This site on the glycine cleavage system H protein mixes exposed hydrophobic side chains with acidic ones, next to a strand edge whose backbone is open to hydrogen bonding. A binder has to cover the nonpolar surface without leaving the neighbouring polar groups buried and unpaired. All structures and binding outcomes described here are computed predictions, and none has been measured experimentally.

Target sequence: MNIPAELKYATTDEWVKVEGDVATIGITDYAQDSLSDVVFFEAIVSVGDTIKAKQQIATVESVKAAADINSPVSGEVIAINEALADSPELVNKDPYGTAWMIKVKMSNPSELDNLMDAAGYESYCSGREH

Starting minibinder, 77 residues: MRIYPYDFSGMEPRRARIIQIGIAIVLDKIRNARPEDKLRVRRVARDFFRLLREVMSGNEAALDEIERLIEEEVRRL

In silico complex, binder last:
Amino acid sequence: MNIPAELKYATTDEWVKVEGDVATIGITDYAQDSLSDVVFFEAIVSVGDTIKAKQQIATVESVKAAADINSPVSGEVIAINEALADSPELVNKDPYGTAWMIKVKMSNPSELDNLMDAAGYESYCSGREH
Amino acid sequence: MRIYPYDFSGMEPRRARIIQIGIAIVLDKIRNARPEDKLRVRRVARDFFRLLREVMSGNEAALDEIERLIEEEVRRL
């Protein structure tokens, strides 16, 4: 289980990388493993949209399930990873790197206080067998 | 994220069968698309999954569109 130390984690299995007032969001290694082979990705928000914490920002389809992907933070969408539509398997292969989903200019950075650090997320995953 | 396993057991059987056939066809095409067909197959998959979510939310008219989309994909070599 890969859980990078520098990220923050939602209980719904999204990760957040914070760089200044910008949050980059994707789904964790635990999440992609739960889904199995991802075959389809679509962002349901656009650059310029204002979103709220816990709002759905994307859909993912795998060989066994569909999934709604949520943003852990509120703000303005400033980037969407267009590579994922053409190469959704990157979600399985590189969930923390090339498979980032959106970037958000945060409107309420205090929302980060609701997220787990890597140690907390690791403990959280350990208590969840499937 | 919220996960929705492919399980249509609570749906009217004819509707569930149409959807299950559609999922199988679309996933097969995504996995086996020739390089020249990949963009087209991705667009078909996008349309199919959008319609599937509409059916799952109660839009029965979207099922007719799923059937049409499946018929078009079955005709291709």

In the starting design, binder M1 sits among nonpolar target side chains, and binder residues 2 to 4 form a short strand that pairs with target A66 and D68. The following loop places binder Y6 beside target K64. The binder's first helix meets target V39 and V63, while its second runs across target F40, E42 and E61.

## Round 1: R50T

R50T, in the binder's second helix, leaves predicted affinity essentially unchanged. Neither arginine nor threonine makes a lasting contact with the target here, which may explain why the charge is dispensable. The starting design remains the current lead.

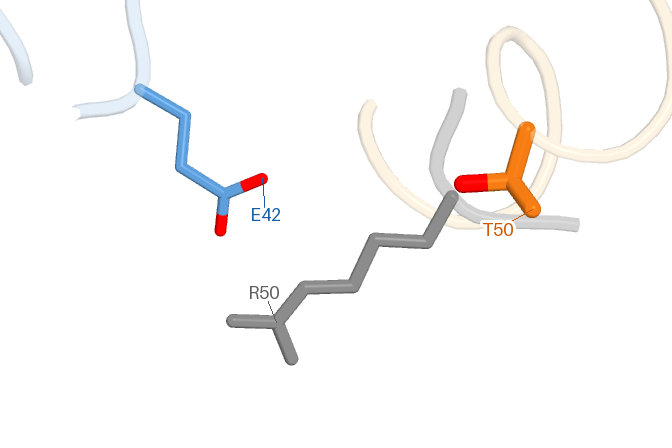
R50T near target E42, with the old side chain in gray, the new one in orange and target residues in blue. Dashes in these pictures mark polar contacts in a single prediction; a bond that most other predictions lack is treated as absent in the text.

## Round 2: R42M+R46M

R42M+R46M, also in the second helix, scores level with the current lead and is not kept. Binder residue 42 moves from target P88 to F40, while M46 lies against target F40 and E42 as the arginine does. Binder Y6 adds a hydrogen bond to the backbone of target A65. Methionine plausibly stands in for arginine's nonpolar stem, with no net benefit.

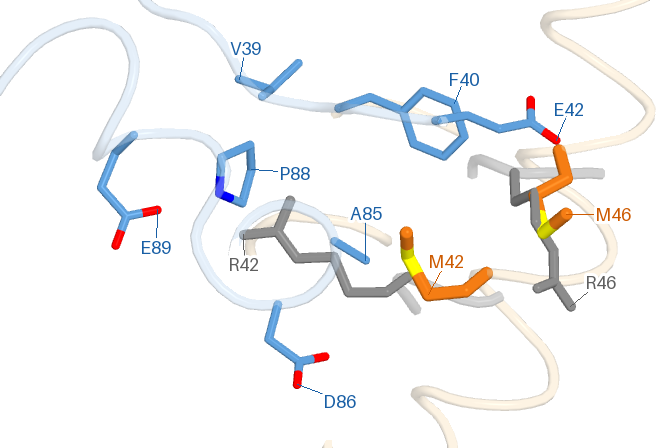
R42M+R46M with target F40, E42, P88 and their neighbours.

## Round 3: R2V

R2V, in the binder strand, makes no clear difference to predicted binding and is set aside. The hydrogen bond to target D68 joins the two backbones, so valine preserves it. Binder M1 loses touch with target I27, and binder I30 with target V39, at no evident cost.

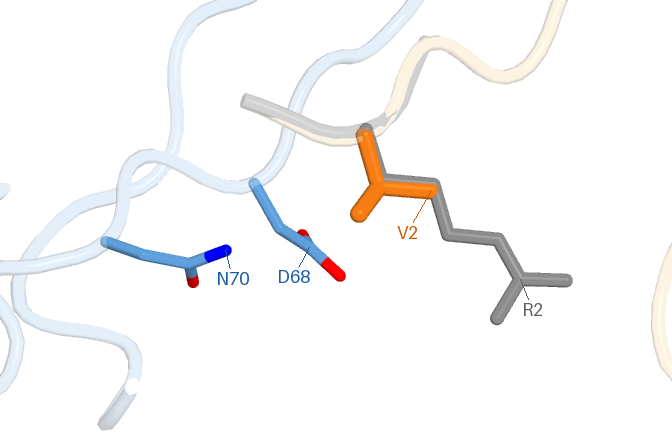
R2V beside target D68 and N70.

## Round 4: R2E

With R2E, predicted affinity again holds steady, and the current lead stands. The backbone bond to target D68 survives even a reversal of charge, suggesting that this position contributes mainly through its main chain.

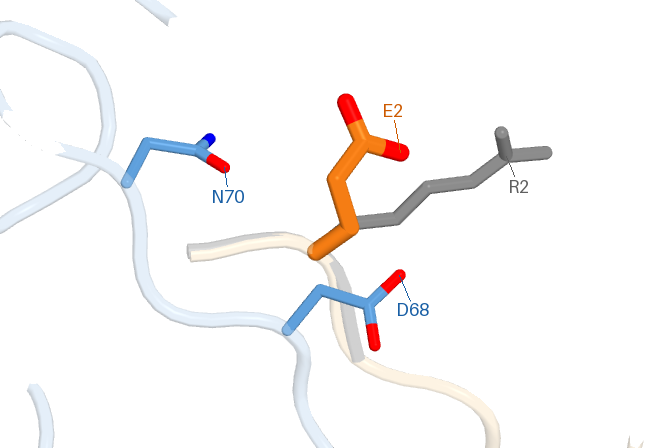
R2E beside target D68 and N70.

## Round 5: Y6F

Y6F, in the loop after the binder strand, raises predicted affinity sharply and becomes the current lead. Tyrosine's hydrogen bonds to target E61 and the S62 backbone disappear. Phenylalanine keeps the backbone bond to target K64 and extends its contact from K64 and A65 to V63 and A66. Removing the hydroxyl probably lets the ring settle more fully against this surface, outweighing polar bonds that must compete with water.

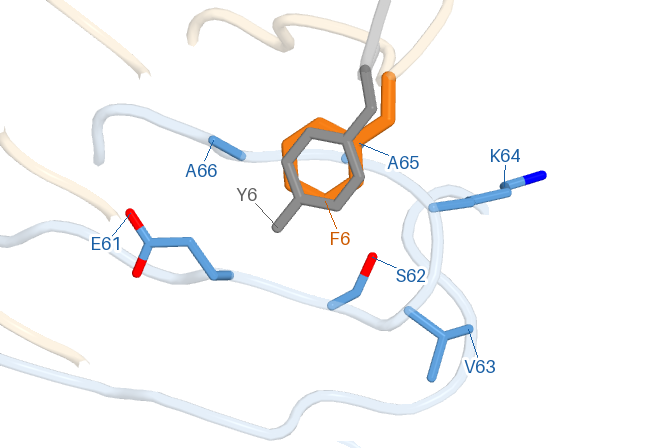
Y6F against target residues E61 to A66.

## Round 6: Y4L

Y4L, in the binder strand, is predicted to bind about as well as the current lead and is not adopted. Leucine retains both the backbone bond and the packing with target A66, but gives up tyrosine's contact and hydrogen bond with target D68. Those interactions with D68 appear to add little.

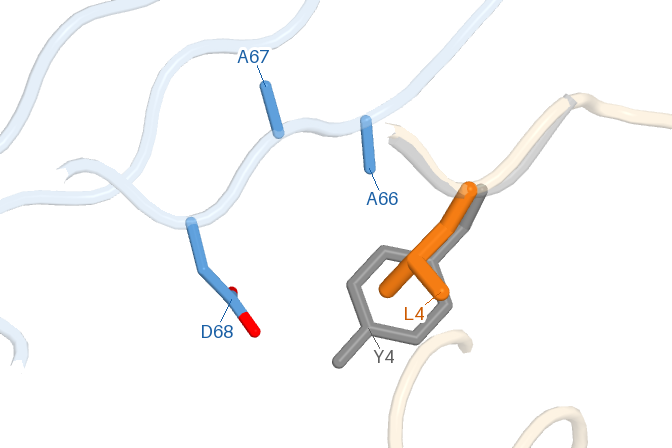
Y4L alongside target A66, A67 and D68.

## Round 7: I3M

I3M is expected to reduce affinity, so isoleucine stays in the binder strand. Isoleucine touches target L35, whereas methionine also reaches S34 and A65. The wider contact does not explain the decline.

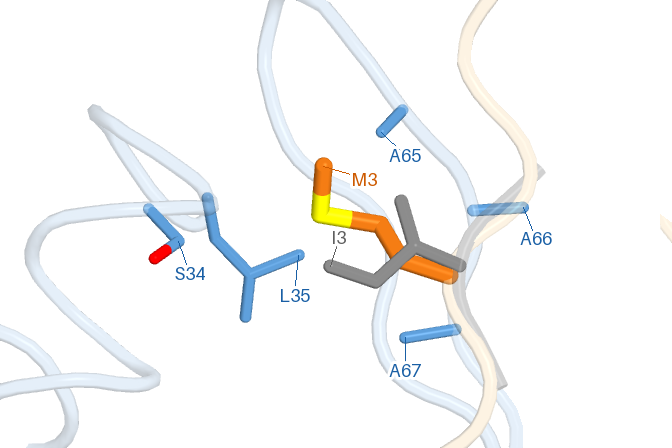
I3M among target S34, L35 and A65.

## Round 8: A45L

Predicted affinity falls steeply with A45L, in the second helix, and the substitution is dropped. Both side chains rest on target F40, and the variant adds contacts from binder M1 to target A67 and from binder F49 to target V39. A likely reason for the loss is that alanine lets the helix lie close over F40, where leucine's bulk disturbs the fit.

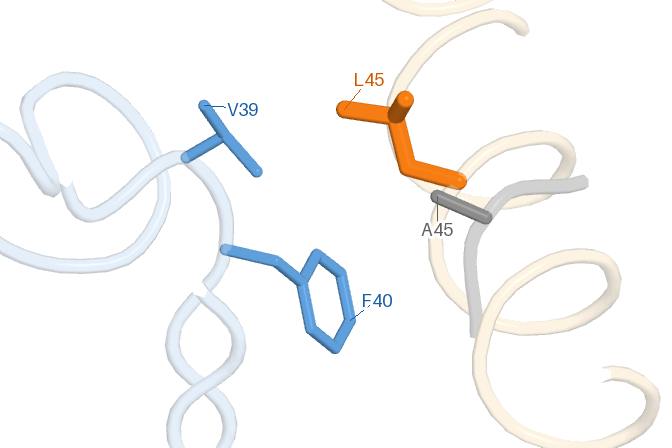
A45L facing target V39 and F40.

## Round 9: F49Y

F49Y, one helical turn further along, scores far below the current lead and is rejected. The ring stays against target E61 but exchanges target F40 for V39. The added hydroxyl may be hard to accommodate, drawing the ring away from its aromatic partner.

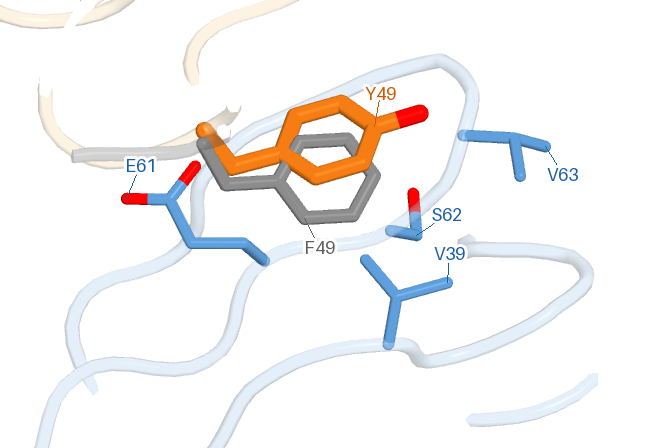
F49Y near target V39 and E61, with the old binder superimposed on the new pose.

## Round 10: M1S

M1S, at the binder's N terminus, is predicted to bind worse, and methionine is retained. Serine keeps the main chain's hydrogen bonds to target T12 and E14 and still touches I69, but loses I27, A31 and L35. A short polar side chain presumably leaves this hydrophobic recess underfilled.

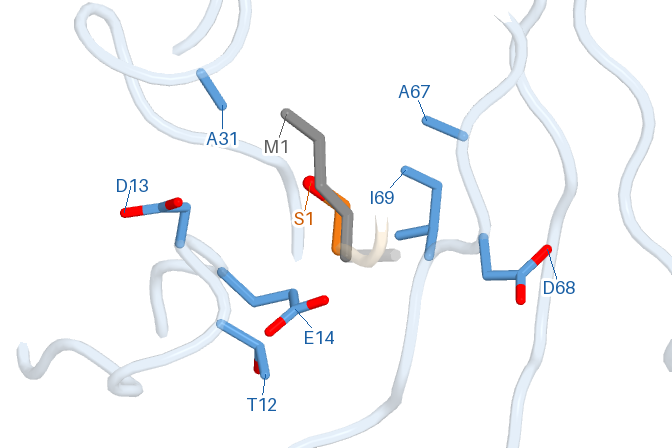
M1S with target T12, E14, A31 and I69.

## Round 11: F6H

By the model, F6H makes the design less likely to bind, so phenylalanine stays. Histidine keeps the backbone bond to target K64 and adds a hydrogen bond to the V63 backbone, but no longer lies snugly against V63 or A66. Binder L27 also loses target V63, while binder M1 gains target A67. As with tyrosine, a polar ring seems to trade useful nonpolar contact for less valuable hydrogen bonding.

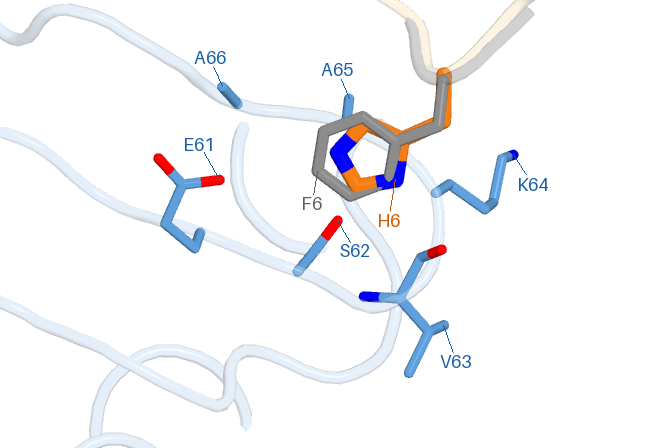
F6H against target residues E61 to A66.

## Round 12: F49N

F49N is expected to reduce affinity greatly and is discarded. Asparagine leaves target F40 and E61 and bonds instead to the backbone of target S62 and A65. Binder I23 and V26 now meet target V63, while binder F6 loses target V63, A65 and its backbone bond to K64. Without the large ring, the binder appears to shift at the expense of its loop contacts.

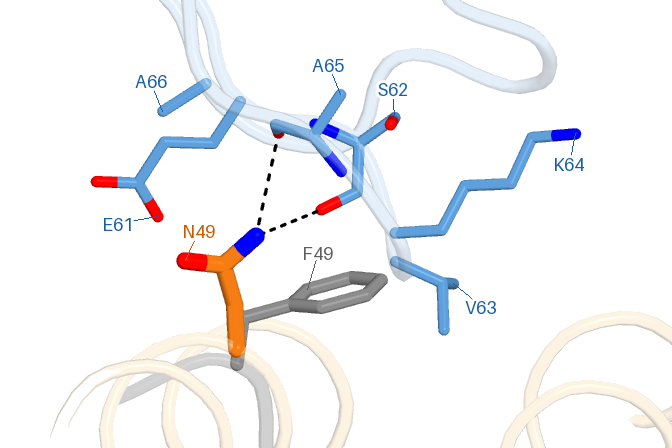
F49N near target S62 and A65, with the old binder superimposed on the new pose.

## Round 13: L27V+S57R

L27V+S57R scores far above the current lead and replaces it, carrying Y6F along. In the first helix, the smaller V27 keeps target V39 but not V63, and nearby binder R31 gains a salt bridge to target D37. In the second helix, residue 57 has no stable target contact before or after. Closer seating of the first helix or added positive charge near an acidic surface could each help, but their effects cannot be separated.

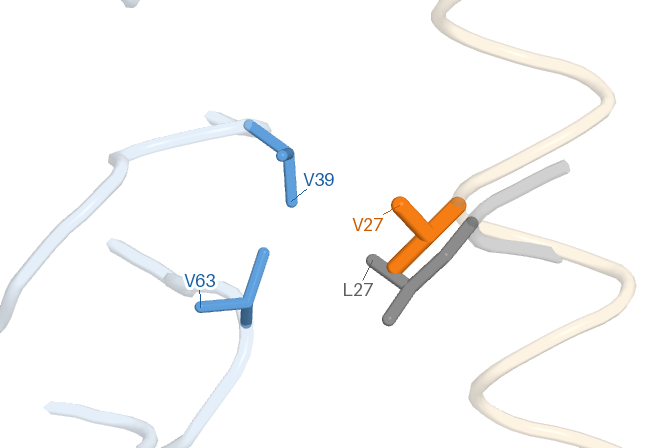
L27V beside target V39 and V63.

## Round 14: I30L

Predicted affinity rises with I30L, in the first helix, and the substitution joins the current lead. Isoleucine touches only target V39, whereas leucine, which branches further from the backbone, spans V39 and F40. Binder R31 also gains contact with target V39, binder R42 bonds to the backbone of target A85, and binder R57 forms a salt bridge with target D68. The new shape may help both helices settle onto the target.

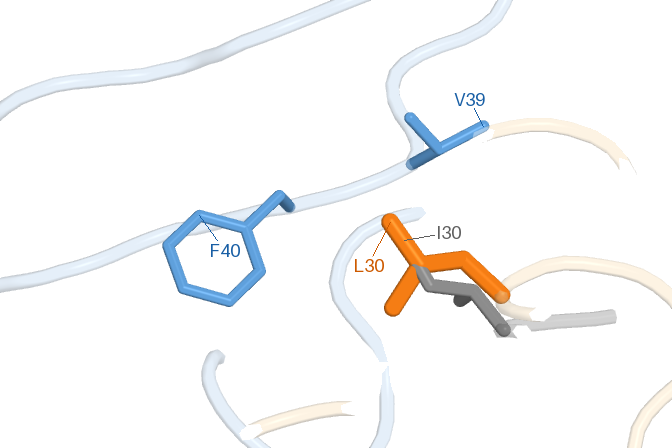
I30L facing target V39 and F40.

## Round 15: F49R+R53H

F49R+R53H, in the second helix, is predicted to bind far worse and is not kept. In the current lead, binder F49 covers target F40 and E61, while binder R53 touches target T59 and forms salt bridges with E61 and D68. The variant cannot be placed reliably on the target, so its contacts are unknown. Losing the nonpolar ring, the long positive side chain at 53, or both could be responsible.

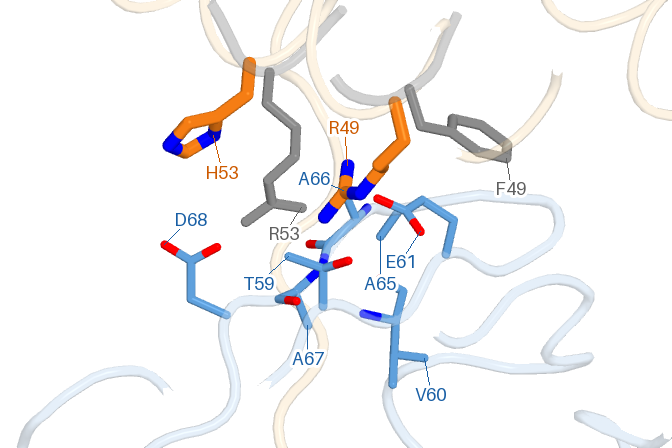
F49R+R53H near target T59, E61 and D68, with the variant superimposed on the earlier design's pose.

## Round 16: Y4L

Y4L, repeated in the updated current lead, again leaves predicted affinity about where it is, and tyrosine stays. Leucine holds only the backbone bond to target A66, a residue that binder R53 now touches. Residue 4 loses target D68, binder R31 loses target V39, and binder R50 loses a salt bridge it has by now formed with target E42. Strand pairing again seems to be this position's main contribution.

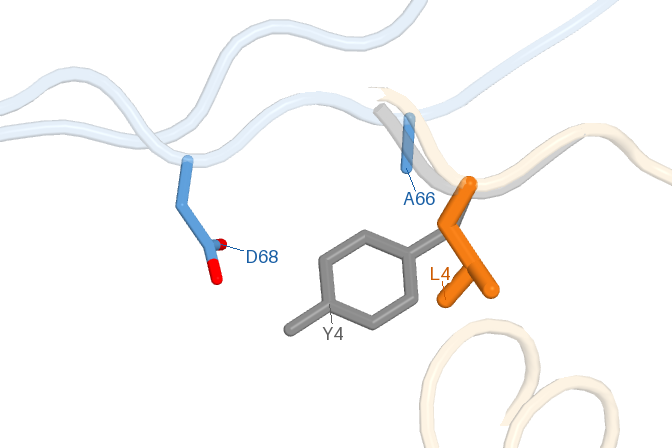
Y4L alongside target A66 and D68.

## Round 17: L30F

With L30F, predicted affinity falls sharply, and leucine is retained. The ring keeps target V39 but leaves F40 for D86 and P88, while binder F49 picks up target V39. The contacts that binder R31, R42 and R57 gain with I30L all disappear. Phenylalanine is probably too large to let the helices sit as they do with leucine.

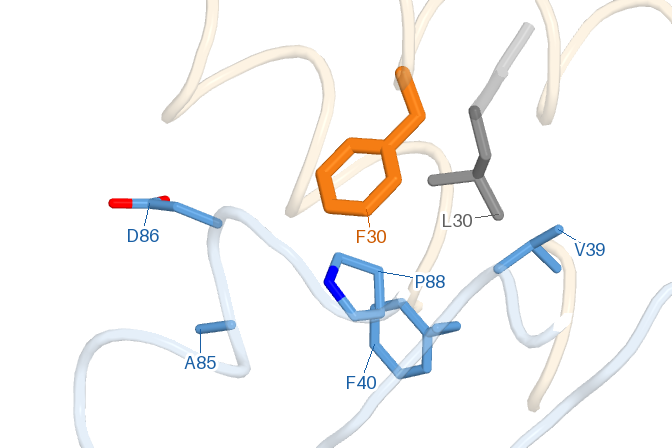
L30F among target V39, F40, D86 and P88.

## Round 18: I3M

I3M this time scores about the same as the current lead, which is left unchanged. Methionine keeps target L35 and adds A65, while binder M1 loses target I27. The contacts do not show why the substitution is tolerated here and unfavorable in round 7.

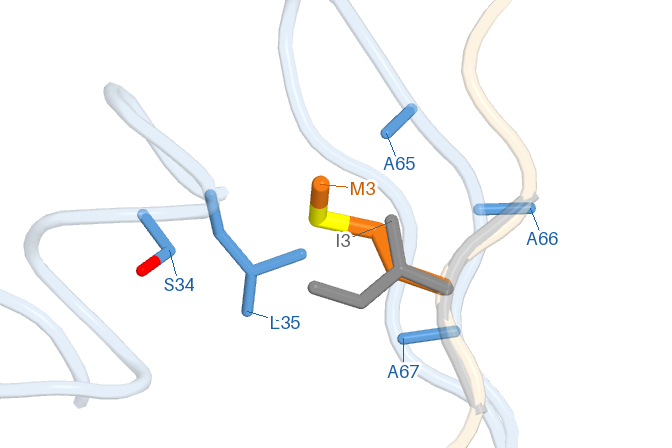
I3M among target S34, L35 and A65.

## What the predictions favor

The best design overall is Y6F+L27V+I30L+S57R. It is predicted to bind far better than the starting design, and its interface is modelled with confidence.

Final sequence: MRIYPFDFSGMEPRRARIIQIGIAIVVDKLRNARPEDKLRVRRVARDFFRLLREVMRGNEAALDEIERLIEEEVRRL

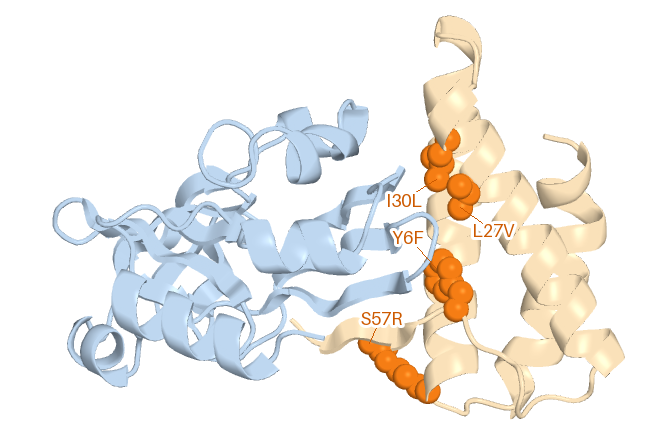
The final complex, with the target in pale blue, the binder in pale orange and side chains that differ from the start as orange spheres.

The predictions favor closely sized nonpolar side chains over target V39 and F40: leucine at binder position 30, alanine at 45 and phenylalanine at 49. They also favor phenylalanine at binder position 6, against target V63 to A66, and methionine at position 1, reaching toward target A31 and L35. Binder positions 2 and 4 supply backbone pairing and tolerate the replacements tried, while isoleucine is the safer choice at 3.

Around this core, binder arginines meet the target's acids: R31 pairs with target D37, R42 with D86, R50 with E42, R53 with E61 and D68, and R57 with D68. Their individual worth is uncertain, since those at 42 and 50 are replaceable in the starting design and R57 is supported only together with binder V27.

The predictions argue against extra bulk at binder positions 30 and 45, polar groups at 6 and 49, and a short polar residue at 1. On this target, they do not reward a hydrogen bond gained at the cost of well-fitted nonpolar contact.